Fitting a nanobody to a fungal ACB domain

The site on this ACB domain-containing protein from Agaricomycetes posed a problem of mixed chemistry. Aromatic and aliphatic side chains lay among lysines and glutamates, so a binder had to cover greasy patches without stranding the charges beside them.

The target sequence: MASHELIDAQFDRAVEIVQSLPKTGPIQTDYEEKLQMYSLYKQATVGNVKSPRPGIWDMLGRAKWDAWAKHKDLESYEAKWLYVEALLKVH

The starting nanobody: EVQLVESGGGVVQPGGSLRLSCVASRIFSSNSKMAWYRQTPGNQRDWLATIVYSGNSPYADSVKGRFTVSRDNAKNTVYLQMNSLRPEDTALYYCRDIDYNYWGQGTLVTVSS

Predicted structure:
């Protein structure tokens, strides 16, 4: 079991790795994996989604909102742990 | 639509043990994430443990060392082994499929002498 301080540090490092990945290149995640990572990031750092669901003309925004909403009530520690785990699974 | 059926709840004396089961109606994929929660009247649901497909699991501090989550991916089933039960563990216990944000109906655990 990891301490909250350890998982916070691992999460911060994982976020740095993901943000430094090139948009094109040998290391790629598919759309669904990117969406899951986004949703776990938002739940871990912001908490439950509070904004209204975007309108039908904003299909990407709706997909992001829906993914974030599915993670409602995940604890911050839990969401960070899952984010790190998801990165370790991705090639 | 995912359906989750919890079972194994009941009445047990302090210090006792129970094993909860949660059977899912879908085949677990390699991305499957399942969790256990509990709720007492008038309170929010408390997270207890999460388990990823490989079996790796984080736990809430309140249950570390007493509760163990496990999974049988071939049976689409998740378990919660609860040991050293205390009266404050009395609650309705829920299984959650995180990937779809689906919840079971819960199974009641009562710890009373």
């Amino acid at each position: 079991m990891a301490s909250h301080e350890l998982i916070d540090a691992q999460f911060d490092r994982a976020v740095e790795i993901v943000q430094s990945l090139p948009k094109t290149g040998p290391i790629q995640t598919d759309y669904e994996e990117k969406l899951q990572m986004y949703s776990l990031y938002k739940q871990a750092t912001v908490g439950n989604v509070k904004s209204p669901r975007p309108g039908i003309w904003d299909m990407l925004g709706r997909a992001k909102w829906d993914a974030w909403a599915k993670h409602k009530d995940l604890e911050s520690y839990e969401a960070k742990w899952l984010y790190v785990e998801a990165l370790l699974k991705v090639h | 639509e995912v359906q989750l059926v919890e079972s194994g709840g009941g009445v047990v004396q302090p210090g006792g043990s129970l094993r909860l089961s949660c059977v899912a109606s879908r085949i677990f994929s390699s991305n499957s994430k399942m969790a256990w929660y509990r709720q007492t009247p008038g309170n929010q649901r408390d997270w207890l443990a999460t388990i990823v497909y490989s079996g790796n699991s984080p736990y809430a501090d309140s249950v570390k060392g007493r509760f163990t989550v496990s999974r049988d991916n071939a049976k689409n089933t998740v378990y919660l082994q609860m040991n050293s039960l205390r009266p404050e563990d009395t609650a309705l216990y829920y299984c959650r499929d995180i990937d779809y944000n689906y919840w079971g109906q819960g199974t009641l655990v009562t710890v009373s002498s």

Structures and outcomes here were all computed, so effects on binding are informed guesses rather than measurements. Numbering runs sequentially along each chain, without an antibody scheme. Edited residues are always the binder's and their contact partners the target's. Each variant was built on, and compared with, the best design so far.

The first variant was Pro58Phe + Arg96Pro. Pro58, in CDR2, rested against Trp81, while Arg96, in CDR3, hydrogen-bonded to the backbone of Lys70 and Lys72. Predicted binding fell far below that of the start, and no reliable complex emerged. Proline cannot supply arginine's hydrogen bonds, a plausible cause, though either edit could have been responsible.

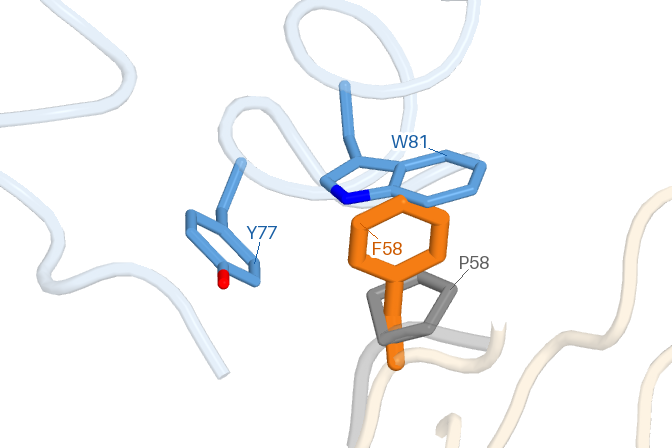
Pro58Phe overlaid on the earlier pose near Tyr77 and Trp81, with the old side chain gray, the new one orange and target residues blue. Here and below, any dashes link polar atoms that lie close in one sampled model; the text follows the consensus of the predictions, so the two can differ.

Ser57Thr changed a CDR2 residue that only grazed Trp81. Interaction with the target was predicted to be strongly disfavored, and the binder's placement became uncertain. The contacts did not explain so large a response to one methyl group.

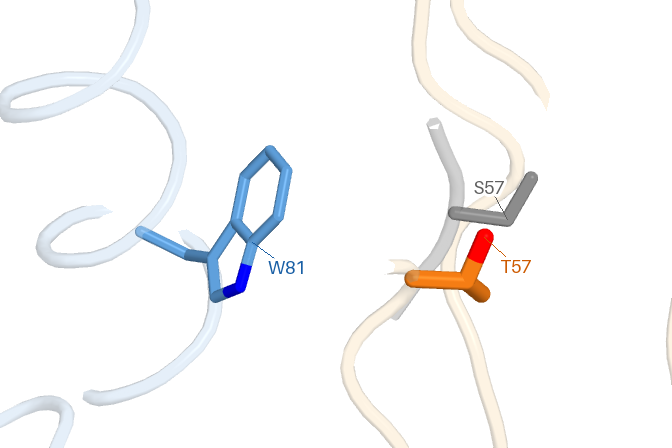
Ser57Thr beside the target's Trp81.

Thr50Ile + Arg96Tyr replaced a CDR2 threonine hydrogen-bonded to Glu78 and the arginine that held the target's backbone. The modelled interaction suffered badly, with no dependable pose. Isoleucine has no hydroxyl to offer a carboxylate, and tyrosine cannot donate several hydrogen bonds, so both edits were suspect.

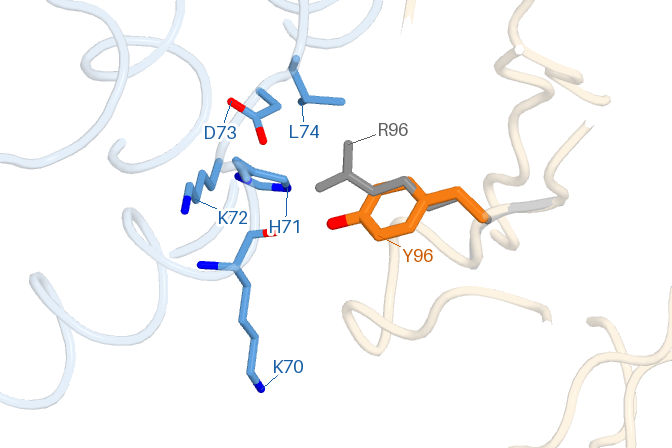
Arg96Tyr overlaid on the earlier pose, by target residues Lys70 through Leu74.

Ser30Tyr + Pro58Asp altered a CDR1 serine hydrogen-bonded to Lys89 and the proline on Trp81. The calculations indicated that the pair strongly disfavored complex formation, and they settled on no clear arrangement. Tyrosine may have crowded Lys89, or aspartate may have been a poor neighbor for an aromatic patch.

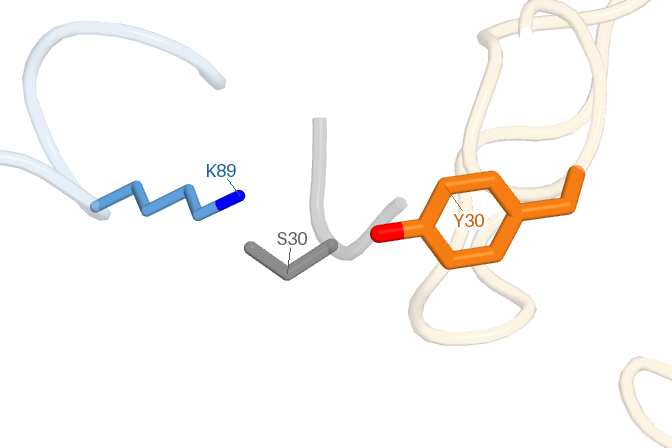
Ser30Tyr overlaid on the earlier pose near the target's Lys89.

Asn101Asp put a charge on a CDR3 residue lying against Lys70. It was classed as reducing predicted affinity. The aspartate only brushed Ala69 and Lys70, and the binder's Lys64 lost contact with Met1. An acid near a lysine looks attractive, but no salt bridge appeared to repay the loosened packing.

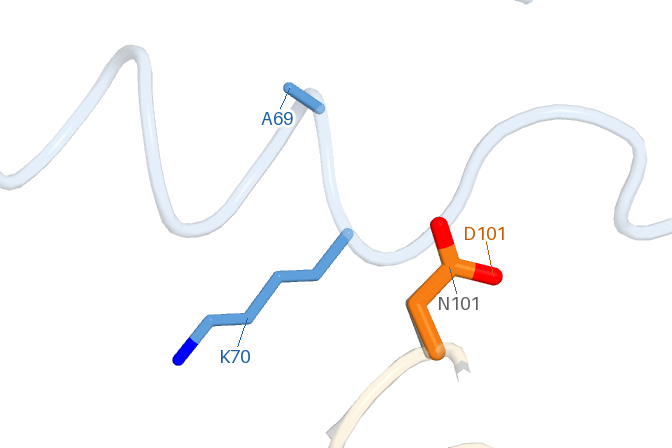
Asn101Asp beside the target's Ala69 and Lys70.

Lys33Arg changed a CDR1 residue that leaned on Leu82. The result was a gain in predicted binding, making this the best design so far. Arginine packed against His71 and hydrogen-bonded to it, although it approached the like charge of Lys70 and the binder's Lys64 left Met1. Its longer reach and flat guanidinium group probably suited the histidine.

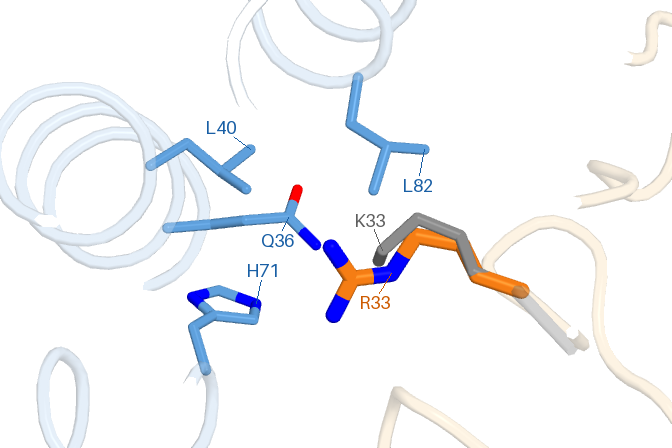
Lys33Arg among the target's Gln36, Leu40, His71 and Leu82.

Tyr59Phe removed the hydroxyl from a CDR2 residue that was now just skimming Tyr77. The interaction was expected to be disfavored. Phenylalanine made the same faint contact, leaving the loss unexplained.

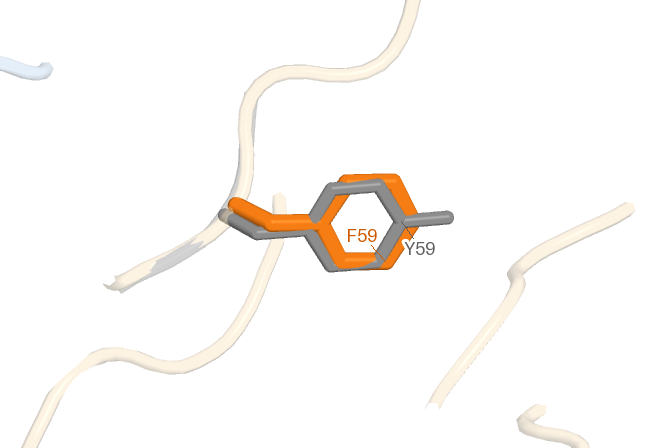
Tyr59Phe, with no target residue close enough to draw.

Arg33Asn + Asp99Gln replaced the His71 partner and a CDR3 aspartate whose backbone hydrogen-bonded to Lys70. The computed interaction suffered heavily, and no trustworthy pose remained. Asparagine was probably too short to reach His71, though the edit at 99 may have contributed.

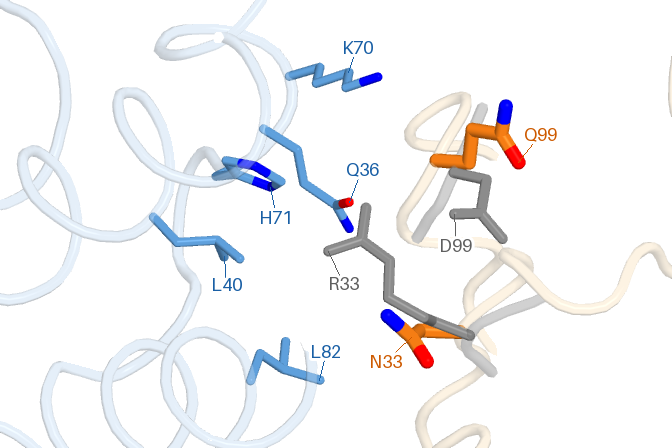
Arg33Asn + Asp99Gln, with the target's Gln36, Leu40, Lys70, His71 and Leu82.

Asn31Ile + Ala35Thr changed two CDR1 residues, one hydrogen-bonded to Lys89 and the other at the fringe of Glu78. The calculations weighed strongly against complex formation and could not place the binder securely. Isoleucine's side chain cannot accept a hydrogen bond from lysine, and threonine may have needed more room than alanine.

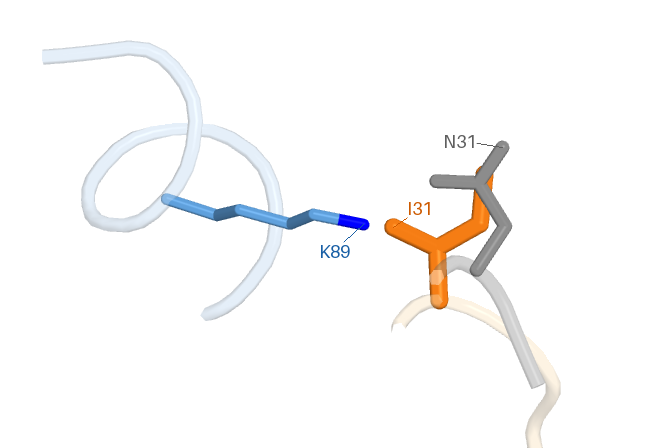
Asn31Ile overlaid on the earlier pose near the target's Lys89.

Pro58Ile + Tyr59Trp altered the proline on Trp81 and the tyrosine near Tyr77. The variant was classed as enhancing predicted affinity, and both edits were carried forward. Ile58 spanned Ile7, Tyr77 and Trp81, while Trp59 still scarcely met Tyr77. Elsewhere, the binder's Asn56 gained a hydrogen bond to Glu85 and its Tyr37 lost one to Glu78. Broader coverage of the hydrophobic patch was a likely reason, but neither edit was tested alone.

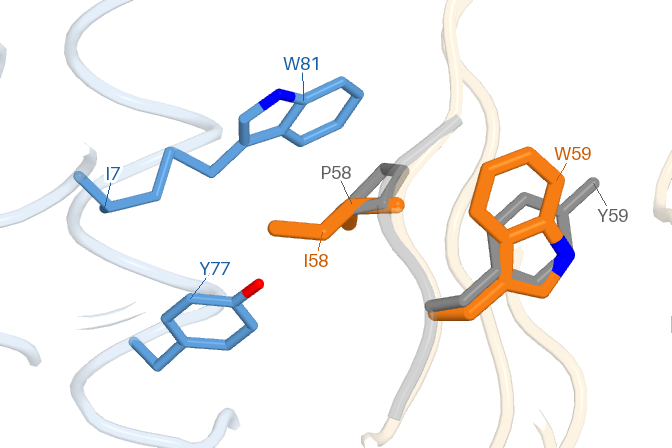
Pro58Ile + Tyr59Trp, with the target's Ile7, Tyr77 and Trp81.

Ser57Tyr + Ile98Tyr enlarged the serine near Trp81 and a CDR3 isoleucine seated on Leu74. Predicted binding showed a large loss against the best design so far. Tyr57 stayed peripheral, while Tyr98 kept Leu74 and added a hydrogen bond to Glu78. The binder's Asp99 regained a backbone bond to Lys70, but its Arg33 lost the bond to His71, and its Trp47 and Thr50 lost packing on Glu75 and Glu78, respectively. The added bulk may have shifted the interface, costing more than the new bonds returned.

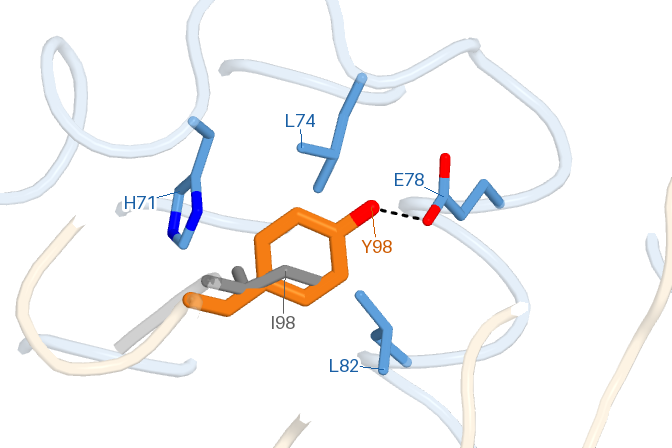
Ile98Tyr among the target's His71, Leu74, Glu78 and Leu82.

Ser57Ile + Asp99Glu changed two marginal residues, the first near Trp81 and the second now near Gln36 and Lys70. The interaction was predicted to be favored, and this became the best design so far. Neither new side chain made much contact. Instead, the binder's framework Asp61 formed a hydrogen bond to His4 and a backbone bond to Tyr77. Its Ile58 traded Ile7 for Glu78, and its Thr50 again lost packing on Glu78. The benefit seemed indirect, perhaps a reseating of the binder.

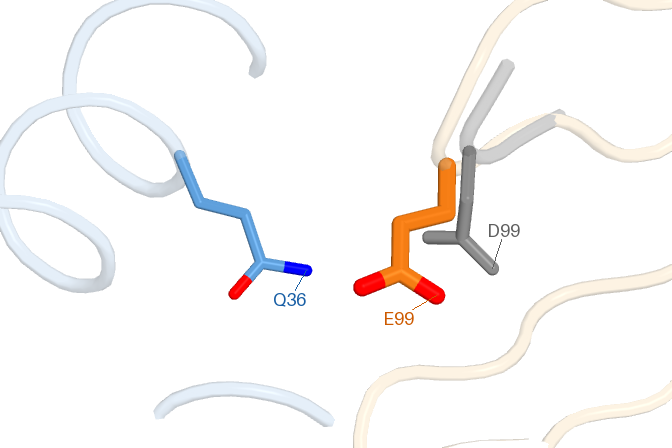
Asp99Glu near the target's Gln36.

Glu99Trp + Asn101Tyr put aromatic rings at two CDR3 positions, one grazing Lys70 and one resting on it. The modelled interaction was essentially unaffected, and the edits were not kept. Trp99 hydrogen-bonded to Glu32 and packed against it, Leu35, Gln36, Ala67 and His71, while Tyr101 lay on Lys70 and Lys72. The cost of covering polar groups may have cancelled the extra packing.

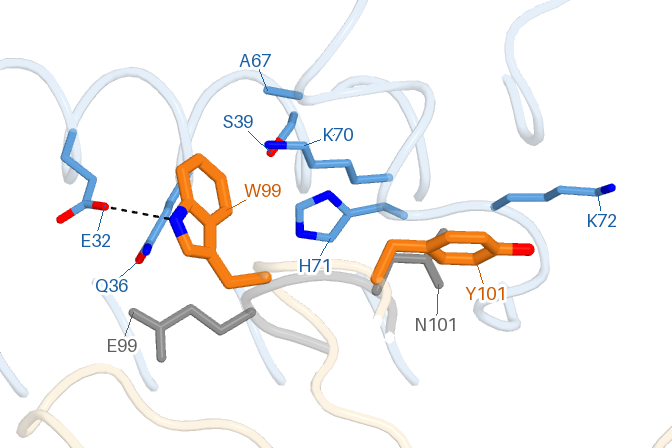
Glu99Trp + Asn101Tyr, with target residues including Glu32, Gln36, Lys70, His71 and Lys72.

Arg33Lys + Ile58Gln changed the arginine on His71 and Leu82 and the isoleucine on Tyr77, Glu78 and Trp81. The calculations indicated that complex formation was much less favorable. Lys33 kept only Leu82, and Gln58 let go of Glu78. The binder's Asp61 lost both its bonds, although its Thr50 picked up Trp81. Undoing the earlier gain at 33 probably hurt, and a polar amide may have suited the aromatic patch poorly.

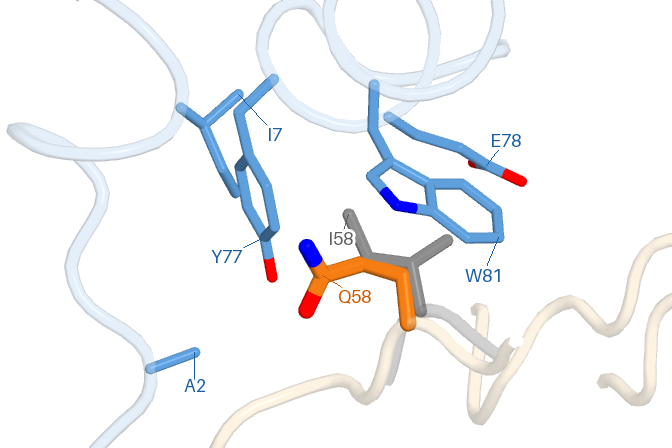
Ile58Gln among the target's Ala2, Ile7, Tyr77, Glu78 and Trp81.

Asn31Thr + Ile57Leu altered the asparagine bonded to Lys89 and the isoleucine at the edge of Trp81. The pair was classed as lowering predicted affinity. Thr31 touched Lys89 without a hydrogen bond, and Leu57 remained marginal. The binder's Ile58 lost Glu78, and its Asp61 lost the backbone bond to Tyr77. Either the missing bond at 31 or a shift around CDR2 could have accounted for the decline.

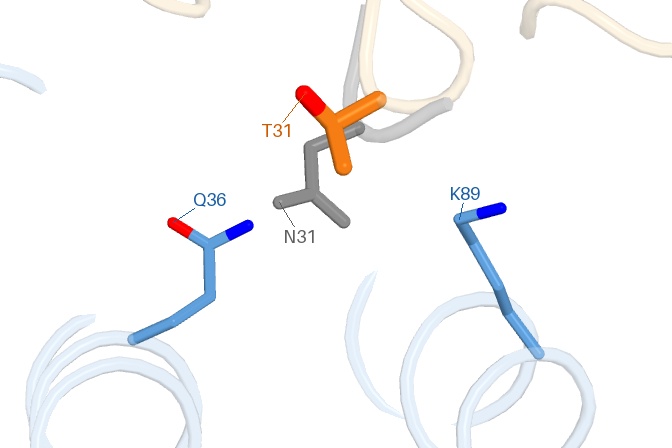
Asn31Thr near the target's Gln36 and Lys89.

Arg33Tyr + Asn56Ile replaced the arginine on His71 and Leu82 and a CDR2 asparagine that lay on Trp81 while bonding to Glu85. The result was a steep loss in predicted binding, with no credible pose. Isoleucine could not keep the Glu85 bond, and a rigid tyrosine may have been unable to follow arginine's path to His71.

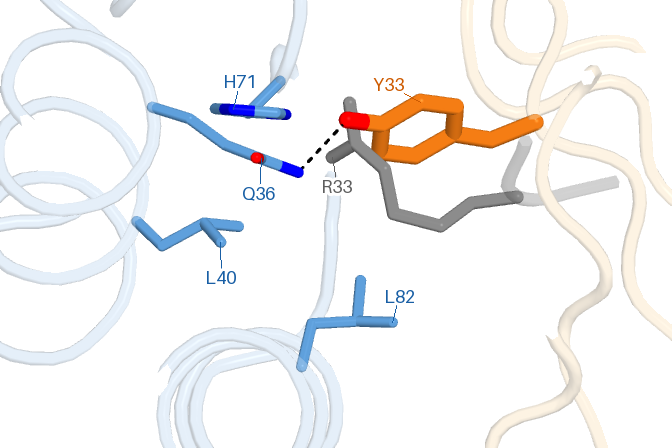
Arg33Tyr among the target's Gln36, Leu40, His71 and Leu82.

The best design overall carried Lys33Arg + Ser57Ile + Pro58Ile + Tyr59Trp + Asp99Glu. It was predicted to bind far better than the start, with a confidently modelled interface.

Its sequence: EVQLVESGGGVVQPGGSLRLSCVASRIFSSNSRMAWYRQTPGNQRDWLATIVYSGNIIWADSVKGRFTVSRDNAKNTVYLQMNSLRPEDTALYYCRDIEYNYWGQGTLVTVSS

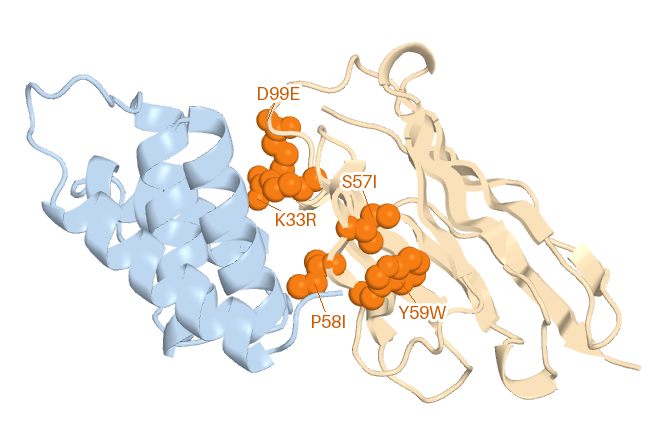
The final complex, with the target pale blue, the binder pale orange and the side chains that differ from the start as orange spheres.

The predictions favored a binder that covered the target's Tyr77 and Trp81 with hydrophobic side chains, here Trp47, Val52 and Ile58, with Ile98 on Leu74 and Trp59 on Met1. Around these they favored well-placed polar partners: the binder's Asn31 for Lys89, Thr50 and Trp47 for Glu78, Asn56 for Glu85, Asp61 for His4, and Arg96 for the backbone of Lys70 and Lys72. Arginine at 33, reaching His71, had the clearest support, being the only gain from a lone edit.

The predictions argued against aspartate at binder position 101, phenylalanine at 59 and threonine at 57. Variants that removed the hydrogen-bonding side chains at 31, 50, 56 or 96, or made 58 polar, also fared poorly, though always with a second edit present. Position 57 was sensitive despite its slight contact, and large rings at 99 and 101 added contacts without predicted benefit.